Mutating a minibinder against an insect NPC2-like protein

A tyrosine, set in a loop next to a proline, marked one side of a largely nonpolar site on an NPC2 homolog-like protein from Endopterygota. Every structure and binding outcome described here came from computer prediction, and none was measured in an experiment.

Target sequence: MLYKVAILLLFVACAYGYEDCGSKDGSVVSVTIANCDNDKKCVLKRNTNVSIEIAFTTNADSDTLTAVVHGVVLGVPLPFNLPNPDGCKDSGVSCPLRAGQSYTYKTSLPVLSSYPKVTVDVQWELKDKEGNDVVCILIPSQIK

Starting binder sequence: GEEEEEEEEEEYIKKYAEAIKEVLKNSKKSSDDAFVALLNILLEAKKQGYDYKEYFKKYLKQQ

Here is the predicted structure of the unmutated complex.
């Protein structure tokens, strides 16, 4: 029964913690999200802090690194203002970035009690001095 | 009727556009996080069944 085999193949492709959404001036090596459940979606529990670590390499030099976050809900990217958008400050990343080097970006954010229980794809970009994405990741998430 | 539904939809779309503009204006004046306010407006627009995506994308780009 060929279609039974095809159905099994579709189910094997699940359980990613993130997707690359257009990393141009770099490559994502790994993404680590504390307290993330492993059922295709990262569970963001309200009244907790969520830590994220993004290990990446760069293809280009850059004196700056800017973090930009959107919560994509119902296909609409809603802006999320980071308290610290400077990826060179208090992030574990020492700028300038040098082509071919590896870095690990770290931050922690509170999940506030005011956030509604919603499915959100968290789009996290780290942009170089040209405005290009060194990192673009999309993290399927559920706020609880 | 149908004519009353179209007038109600246009009135709601105008209210959503005004609400989005106000949230964006206030977020530029303060450090408040506008994400929750915009999300609640989006969820209400979806509940009403209006063509909310193009309106939200239009006004969010005007930042």
């Amino acid at each position: 029964m060929l279609y039974k085999v095809a159905i099994l193949l579709l189910f094997v492709a699940c359980a990613y913690g993130y997707e690359d959404c257009g990393s141009k001036d770099g490559s994502v090596v790994s993404v680590t999200i504390a307290n993330c459940d492993n059922d295709k979606k990262c569970v963001l529990k309200r009244n907790t802090n969520v830590s994220i670590e993004i290990a990446f390499t760069t293809n280009a030099d850059s004196d700056t690194l800017t973090a930009v976050v959107h919560g994509v809900v119902l296909g609409v990217p809603l802006p999320f203002n980071l308290p610290n958008p400077d990826g060179c400050k208090d992030s574990g990343v020492s700028c300038p970035l040098r082509a071919g080097q590896s870095y690990t970006y770290k931050t922690s954010l509170p999940v506030l009690s005011s956030y509604p229980k919603v499915t959100v794809d968290v789009q996290w970009e780290l942009k170089d001095k040209e405005g290009n994405d060194v990192v673009c990741i999309l993290i399927p998430s559920q706020i609880k | 009727g149908e004519e009353e539904e179209e007038e109600e939809e246009e009135e709601y779309i105008k209210k959503y556009a005004e609400a989005i503009k106000e949230v964006l204006k206030n977020s530029k004046k303060s450090s408040d996080d506008a994400f929750v306010a915009l999300l609640n407006i989006l969820l209400e627009a979806k509940k009403q069944g209006y063509d909310y995506k193009e309106y939200f994308k239009k006004y969010l780009k005007q930042q």

The 63-residue binder met the site with its second and third helices. On helix 2, F35 lay against the target's G71, L78 and F80, while V36 touched the loop tyrosine, Y115. Binder residues L38, L39, L42 and K46 extended this face across the target's V73 to P79 stretch and its P116 and V118. From helix 3, Y52, K53, F56 and L60 also covered that stretch. Each variant was made from the best design so far, the current lead, and compared with it.

The first variant, F35Q+N40E+L60Y, lowered predicted affinity sharply and was discarded. It had no reliable bound position. Glutamine put a polar amide where the binder's phenyl ring had met target G71, L78 and F80, a plausible cause of the loss. However, binder L60 had also touched target L78 and P79, and N40E added a charge, so the blame could not be assigned.

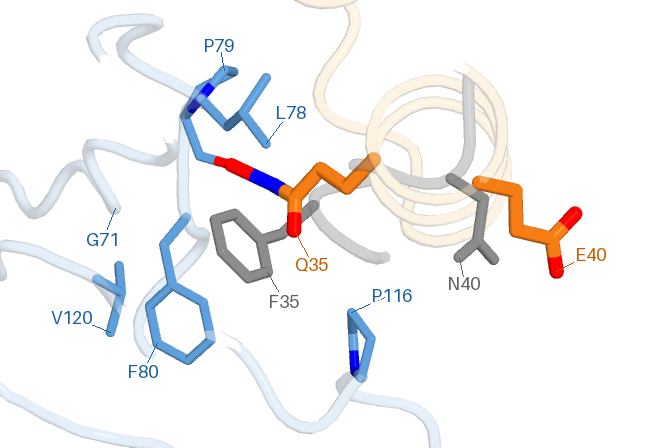
F35Q and N40E are shown near target G71, L78 and F80, with old side chains in gray, new ones in orange and target residues in blue. Here and below, any dashes link polar atoms that lie close in one sampled model; the text follows the consensus of the predictions, so the two can differ.

With V36W+L42I, predicted affinity fell, and the starting design remained the lead. The complex could not be modelled with confidence. Tryptophan may have been too bulky beside target Y115, or isoleucine, which branches closer to the backbone than leucine, may have fitted less well against target V73, L74 and V76.

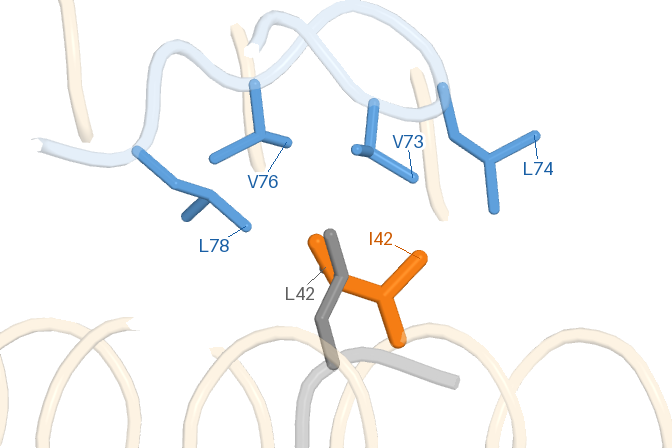
L42I is shown with target V73, L74, V76 and L78.

E4L+A34L+Q62N raised predicted affinity and became the current lead. On helix 2, alanine 34 had made no lasting contact, whereas leucine reached target P79, whose ring offers a nonpolar surface. The binder's terminal Q63 also settled against P79 and gained a backbone hydrogen bond to target H70. Binder positions 4 and 62 stayed out of contact, making A34L the likeliest contributor, though it was not tested alone.

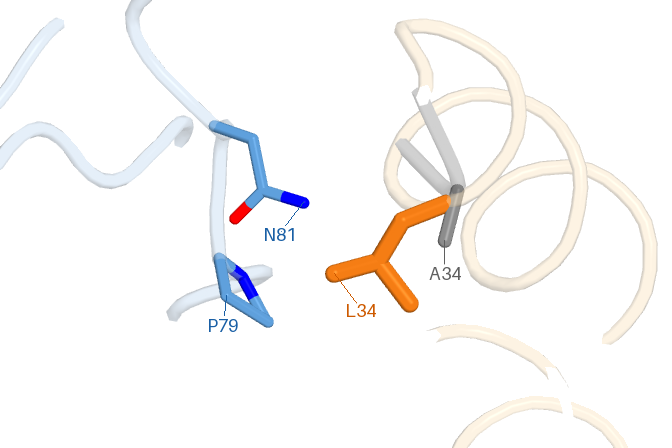
A34L is shown with target P79 and N81.

Next came S30L+K53I, for which predicted affinity fell steeply, so neither mutation was kept. Binder S30, in a loop, had no stable partner on the target, while K53 on helix 3 had rested on target V76. No dependable complex emerged to explain the loss, but adding hydrophobic side chains was evidently no guarantee of improvement.

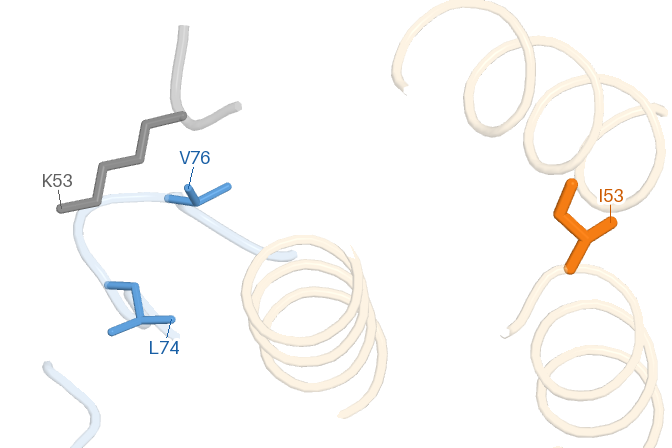
K53I is shown near target L74 and V76, with the variant overlaid on the earlier design's pose.

A17G+S30G+K46H produced a rise in predicted affinity, and all three mutations were carried forward. Histidine at the far end of helix 2 lay against target L74, as lysine had done. Neither glycine, one in helix 1 and one in the following loop, engaged the target. The contacts therefore did not explain the gain.

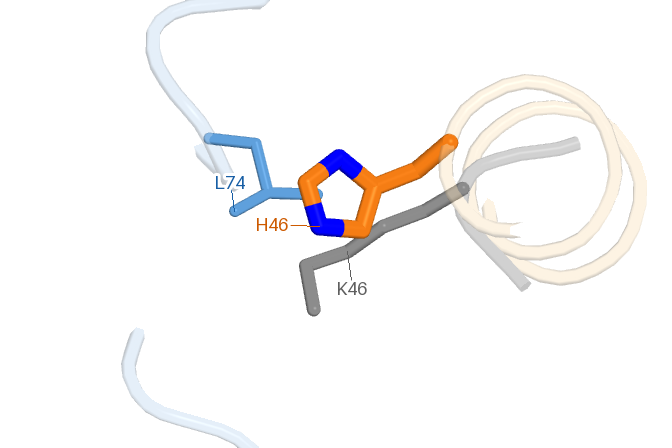
K46H is shown with target L74.

E18K+V36A left predicted affinity about level, and the lead stood. Binder position 18 remained off the interface. Alanine 36 kept valine's contact with target Y115 and added S114. Nearby, binder D33 formed a hydrogen bond to S114, and binder L34 and F35 reached target N81 and Y115, respectively. These extra contacts brought no net benefit.

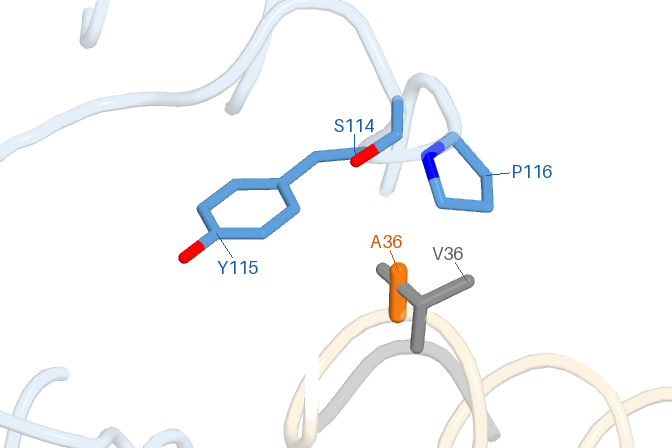
V36A is shown with target S114, Y115 and P116.

After V23A+L39A, predicted affinity rose, giving a new lead. Binder L39 had touched target V73, L78, P116 and V118, whereas alanine only grazed L78 and P116. Other binder residues gained partners: L43 met target V118, F56 met L78, and S27 formed a hydrogen bond to N81. Smaller side chains may have let the helices settle differently, although position 23, which had no target contact, could have shared in that effect.

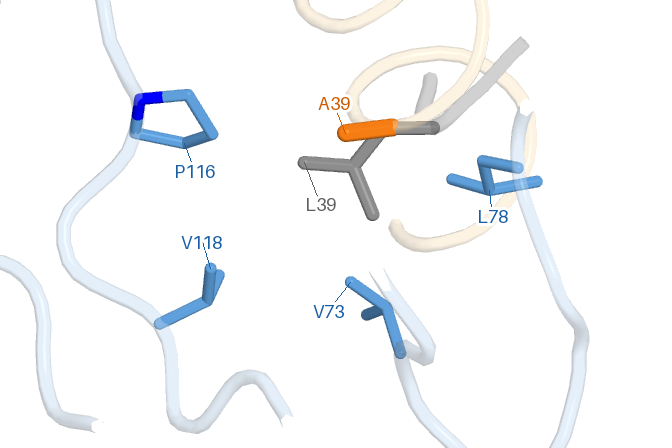
L39A is shown with target V73, L78, P116 and V118.

F35V+F56W caused a large fall in predicted affinity and was set aside. The binder could no longer be placed reliably. Its F35 had spanned target G71, V73, L78, F80 and P116, a surface that valine was probably too short to cover. Tryptophan might also have crowded target V76 and L78, where binder F56 had fitted.

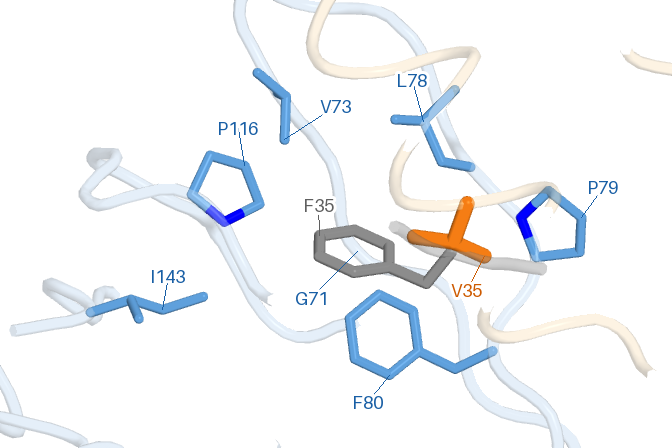
F35V is shown with target G71, V73, L78, F80 and P116.

For V36A+L42V, predicted affinity was essentially unchanged, and the pair was not adopted. Alanine 36 again touched target S114 and Y115, while valine 42 kept target L74, V76 and L78 but lost V73. Binder F35 gained target Y115 and I143, and binder A39 gained P116. On helix 3, however, F56 lost target L78 and L60 lost P79, so gains and losses may have cancelled.

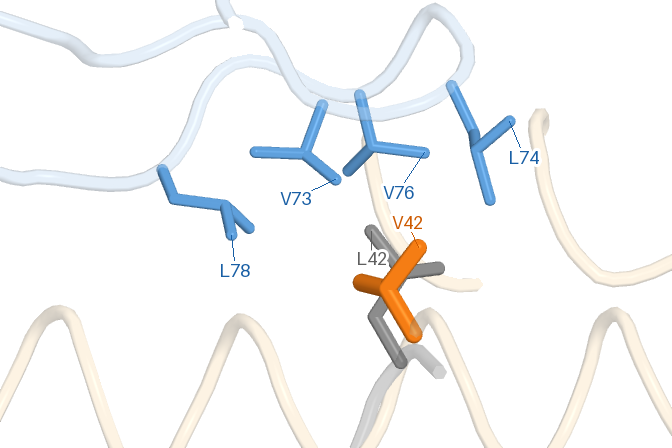
L42V is shown with target V73, L74, V76 and L78.

K25E+Y55L raised predicted affinity and took over as the current lead. Neither position, on helices 1 and 3 respectively, held a steady target contact before or after, and binder L42 actually lost its contact with target L74. The interface offered no explanation, though an effect on the binder's own fold or charge was possible.

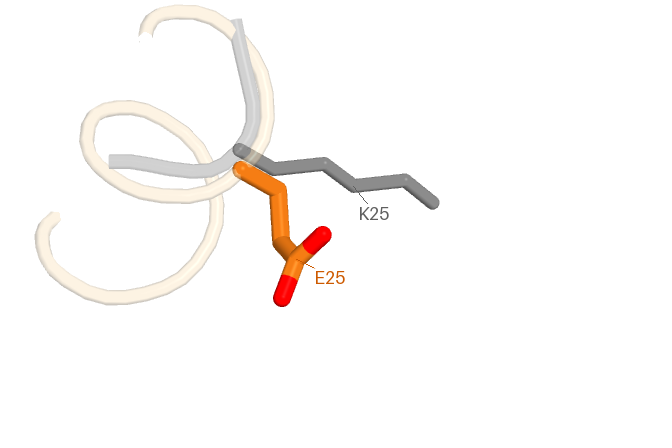
K25E is shown, with no target residue close enough to be drawn.

With F35W+V36T+L38E, predicted affinity fell far below that of the lead, which was retained. Tryptophan kept phenylalanine's partners, added target P79, Y115, P116 and I143, and formed a hydrogen bond to the backbone of target G71. Binder L42 also regained target L74. Yet threonine 36 only brushed the loop around target Y115, and glutamate 38 kept target L78 but lost P79. Placing a charge against this nonpolar strand may have outweighed the new contacts, although the larger ring could itself have been unfavorable.

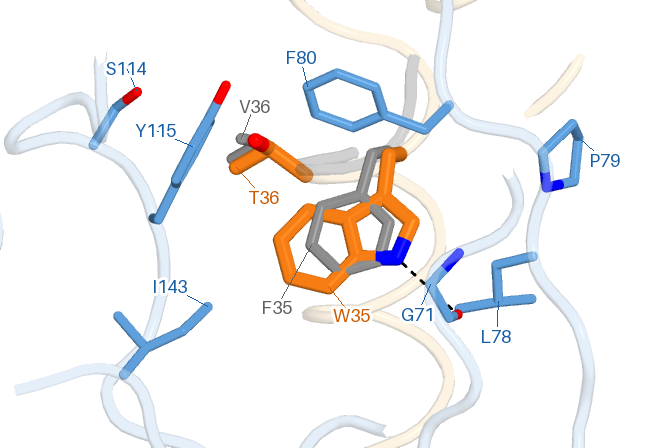
F35W and V36T are shown with target G71, L78, F80, S114 and Y115.

F35N+V36E likewise sent predicted affinity sharply down and was dropped. No trustworthy bound arrangement was found. Asparagine replaced the ring lying on target G71, V73, L78 and F80, and glutamate replaced the valine beside target S114 and Y115. Polar and charged groups are costly to withdraw from water, and this surface probably offered little in return.

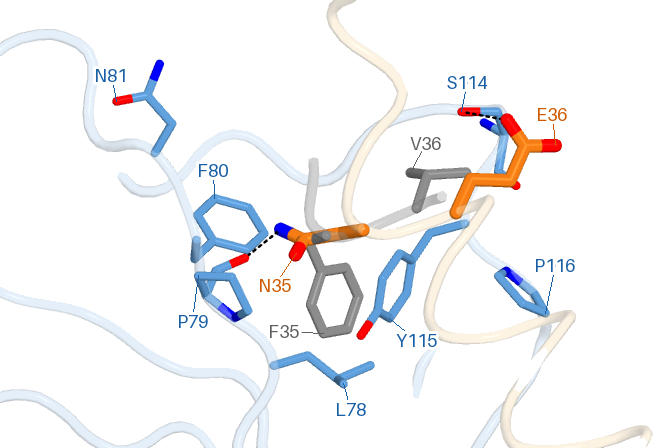
F35N and V36E are shown with target L78, F80, S114 and Y115.

V36A+Y50F brought a rise in predicted affinity, and both mutations joined the lead. Alanine preserved the contacts with target S114 and Y115, while binder D33 gained target L112 and Y115, and binder F35 also reached Y115. Loop position 50 stayed clear of the target. The smaller residue at 36 may have made room for its neighbors, but V36A had twice appeared in neutral variants, so the gain may have depended on Y50F or on the other mutations present.

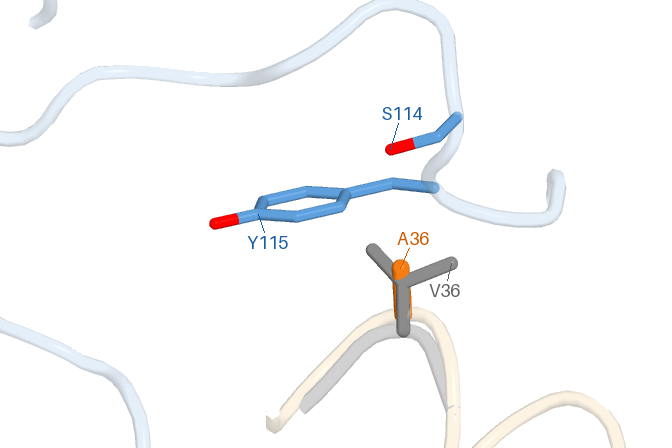
V36A is shown with target S114 and Y115.

Under F35L+Y52L, predicted affinity fell heavily, and the lead was unchanged. Leucine 35 retained target L78, F80 and Y115 but lost G71, V73 and I143. On helix 3, leucine 52 gave up the tyrosine's contacts with target L74 and V76. Both replacements were hydrophobic, which suggested that the reach and flat shape of an aromatic ring mattered at one or both positions.

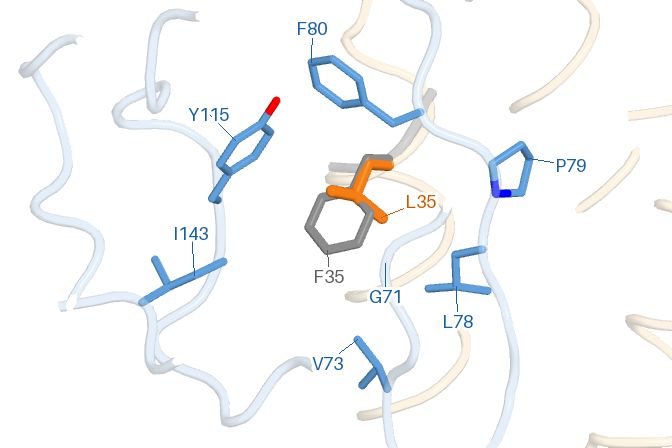
F35L is shown with target G71, V73, L78, F80, Y115 and I143.

L38K+A39E+L43D lowered predicted affinity greatly and was not kept. Its placement on the target was uncertain. In the lead, L38 had covered target L78 and P79, A39 had touched P116, and L43 had lain on P116 and V118. Charges along this face of helix 2 would have found no opposite charges among those partners, a likely reason for the loss.

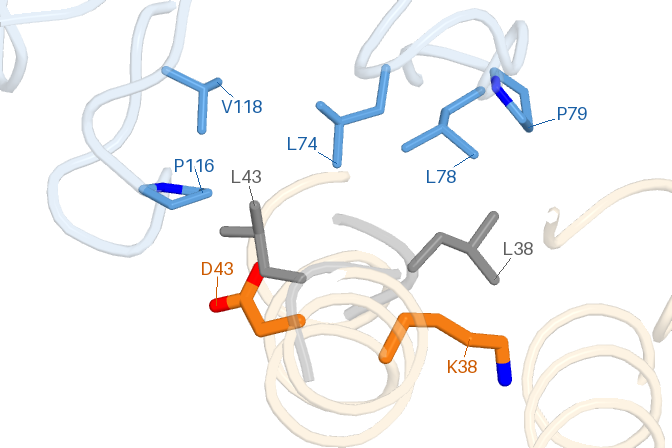
L38K and L43D are shown near target L78, P79, P116 and V118, with the variant overlaid on the earlier design's pose.

L42E+H46S also gave a steep fall in predicted affinity, leaving the lead in place. No convincing complex was obtained. Binder L42 had sat among target V73, L74 and V76, with H46 also on L74. A carboxylate presumably suited that aliphatic cluster poorly, and serine may have been too short to replace histidine.

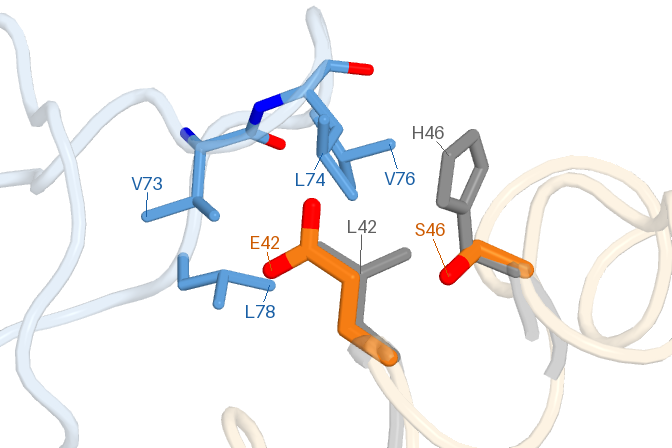
L42E and H46S are shown near target V73, L74, V76 and L78, with the variant overlaid on the earlier design's pose.

The best design overall was thus the lead established by V36A+Y50F. It carried E4L+A17G+V23A+K25E+S30G+A34L+V36A+L39A+K46H+Y50F+Y55L+Q62N. Its predicted affinity was far above that of the start, and its interface was modelled with confidence.

Final binder sequence: GEELEEEEEEEYIKKYGEAIKEALENSKKGSDDLFAALANILLEAHKQGFDYKELFKKYLKNQ

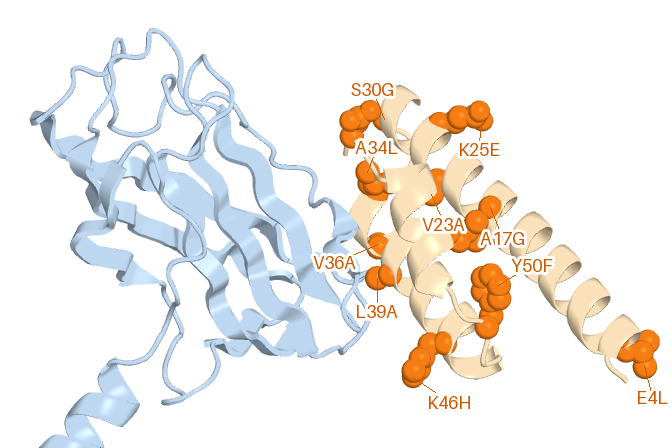
The final complex is shown with the target in pale blue, the binder in pale orange and side chains that differ from the start as orange spheres.

For this target, the predictions favored a nonpolar helical face with large and small side chains in particular places. Its center was binder F35, reaching from the target's G71, V73, L78 and F80 to Y115 and I143. Binder leucines at 34 and 38 covered target P79, one at 42 covered V73, L74 and V76, and one at 43 covered P116 and V118. Alanine sufficed at binder positions 36 and 39, facing the target's S114 to P116 loop. The binder's H46, Y52, F56 and L60 lined the target from L74 to P79, while hydrogen bonds joined binder S27 to target N81 and binder Q63 to target H70.

The predictions disfavored every variant that replaced binder F35, as well as those that put tryptophan at 36 or charges at 36, 38, 39, 42 or 43. Because mutations always came in groups, these preferences were inferred from combinations. Together they pointed to a close nonpolar fit as a better guide to predicted affinity than sheer size or additional contacts.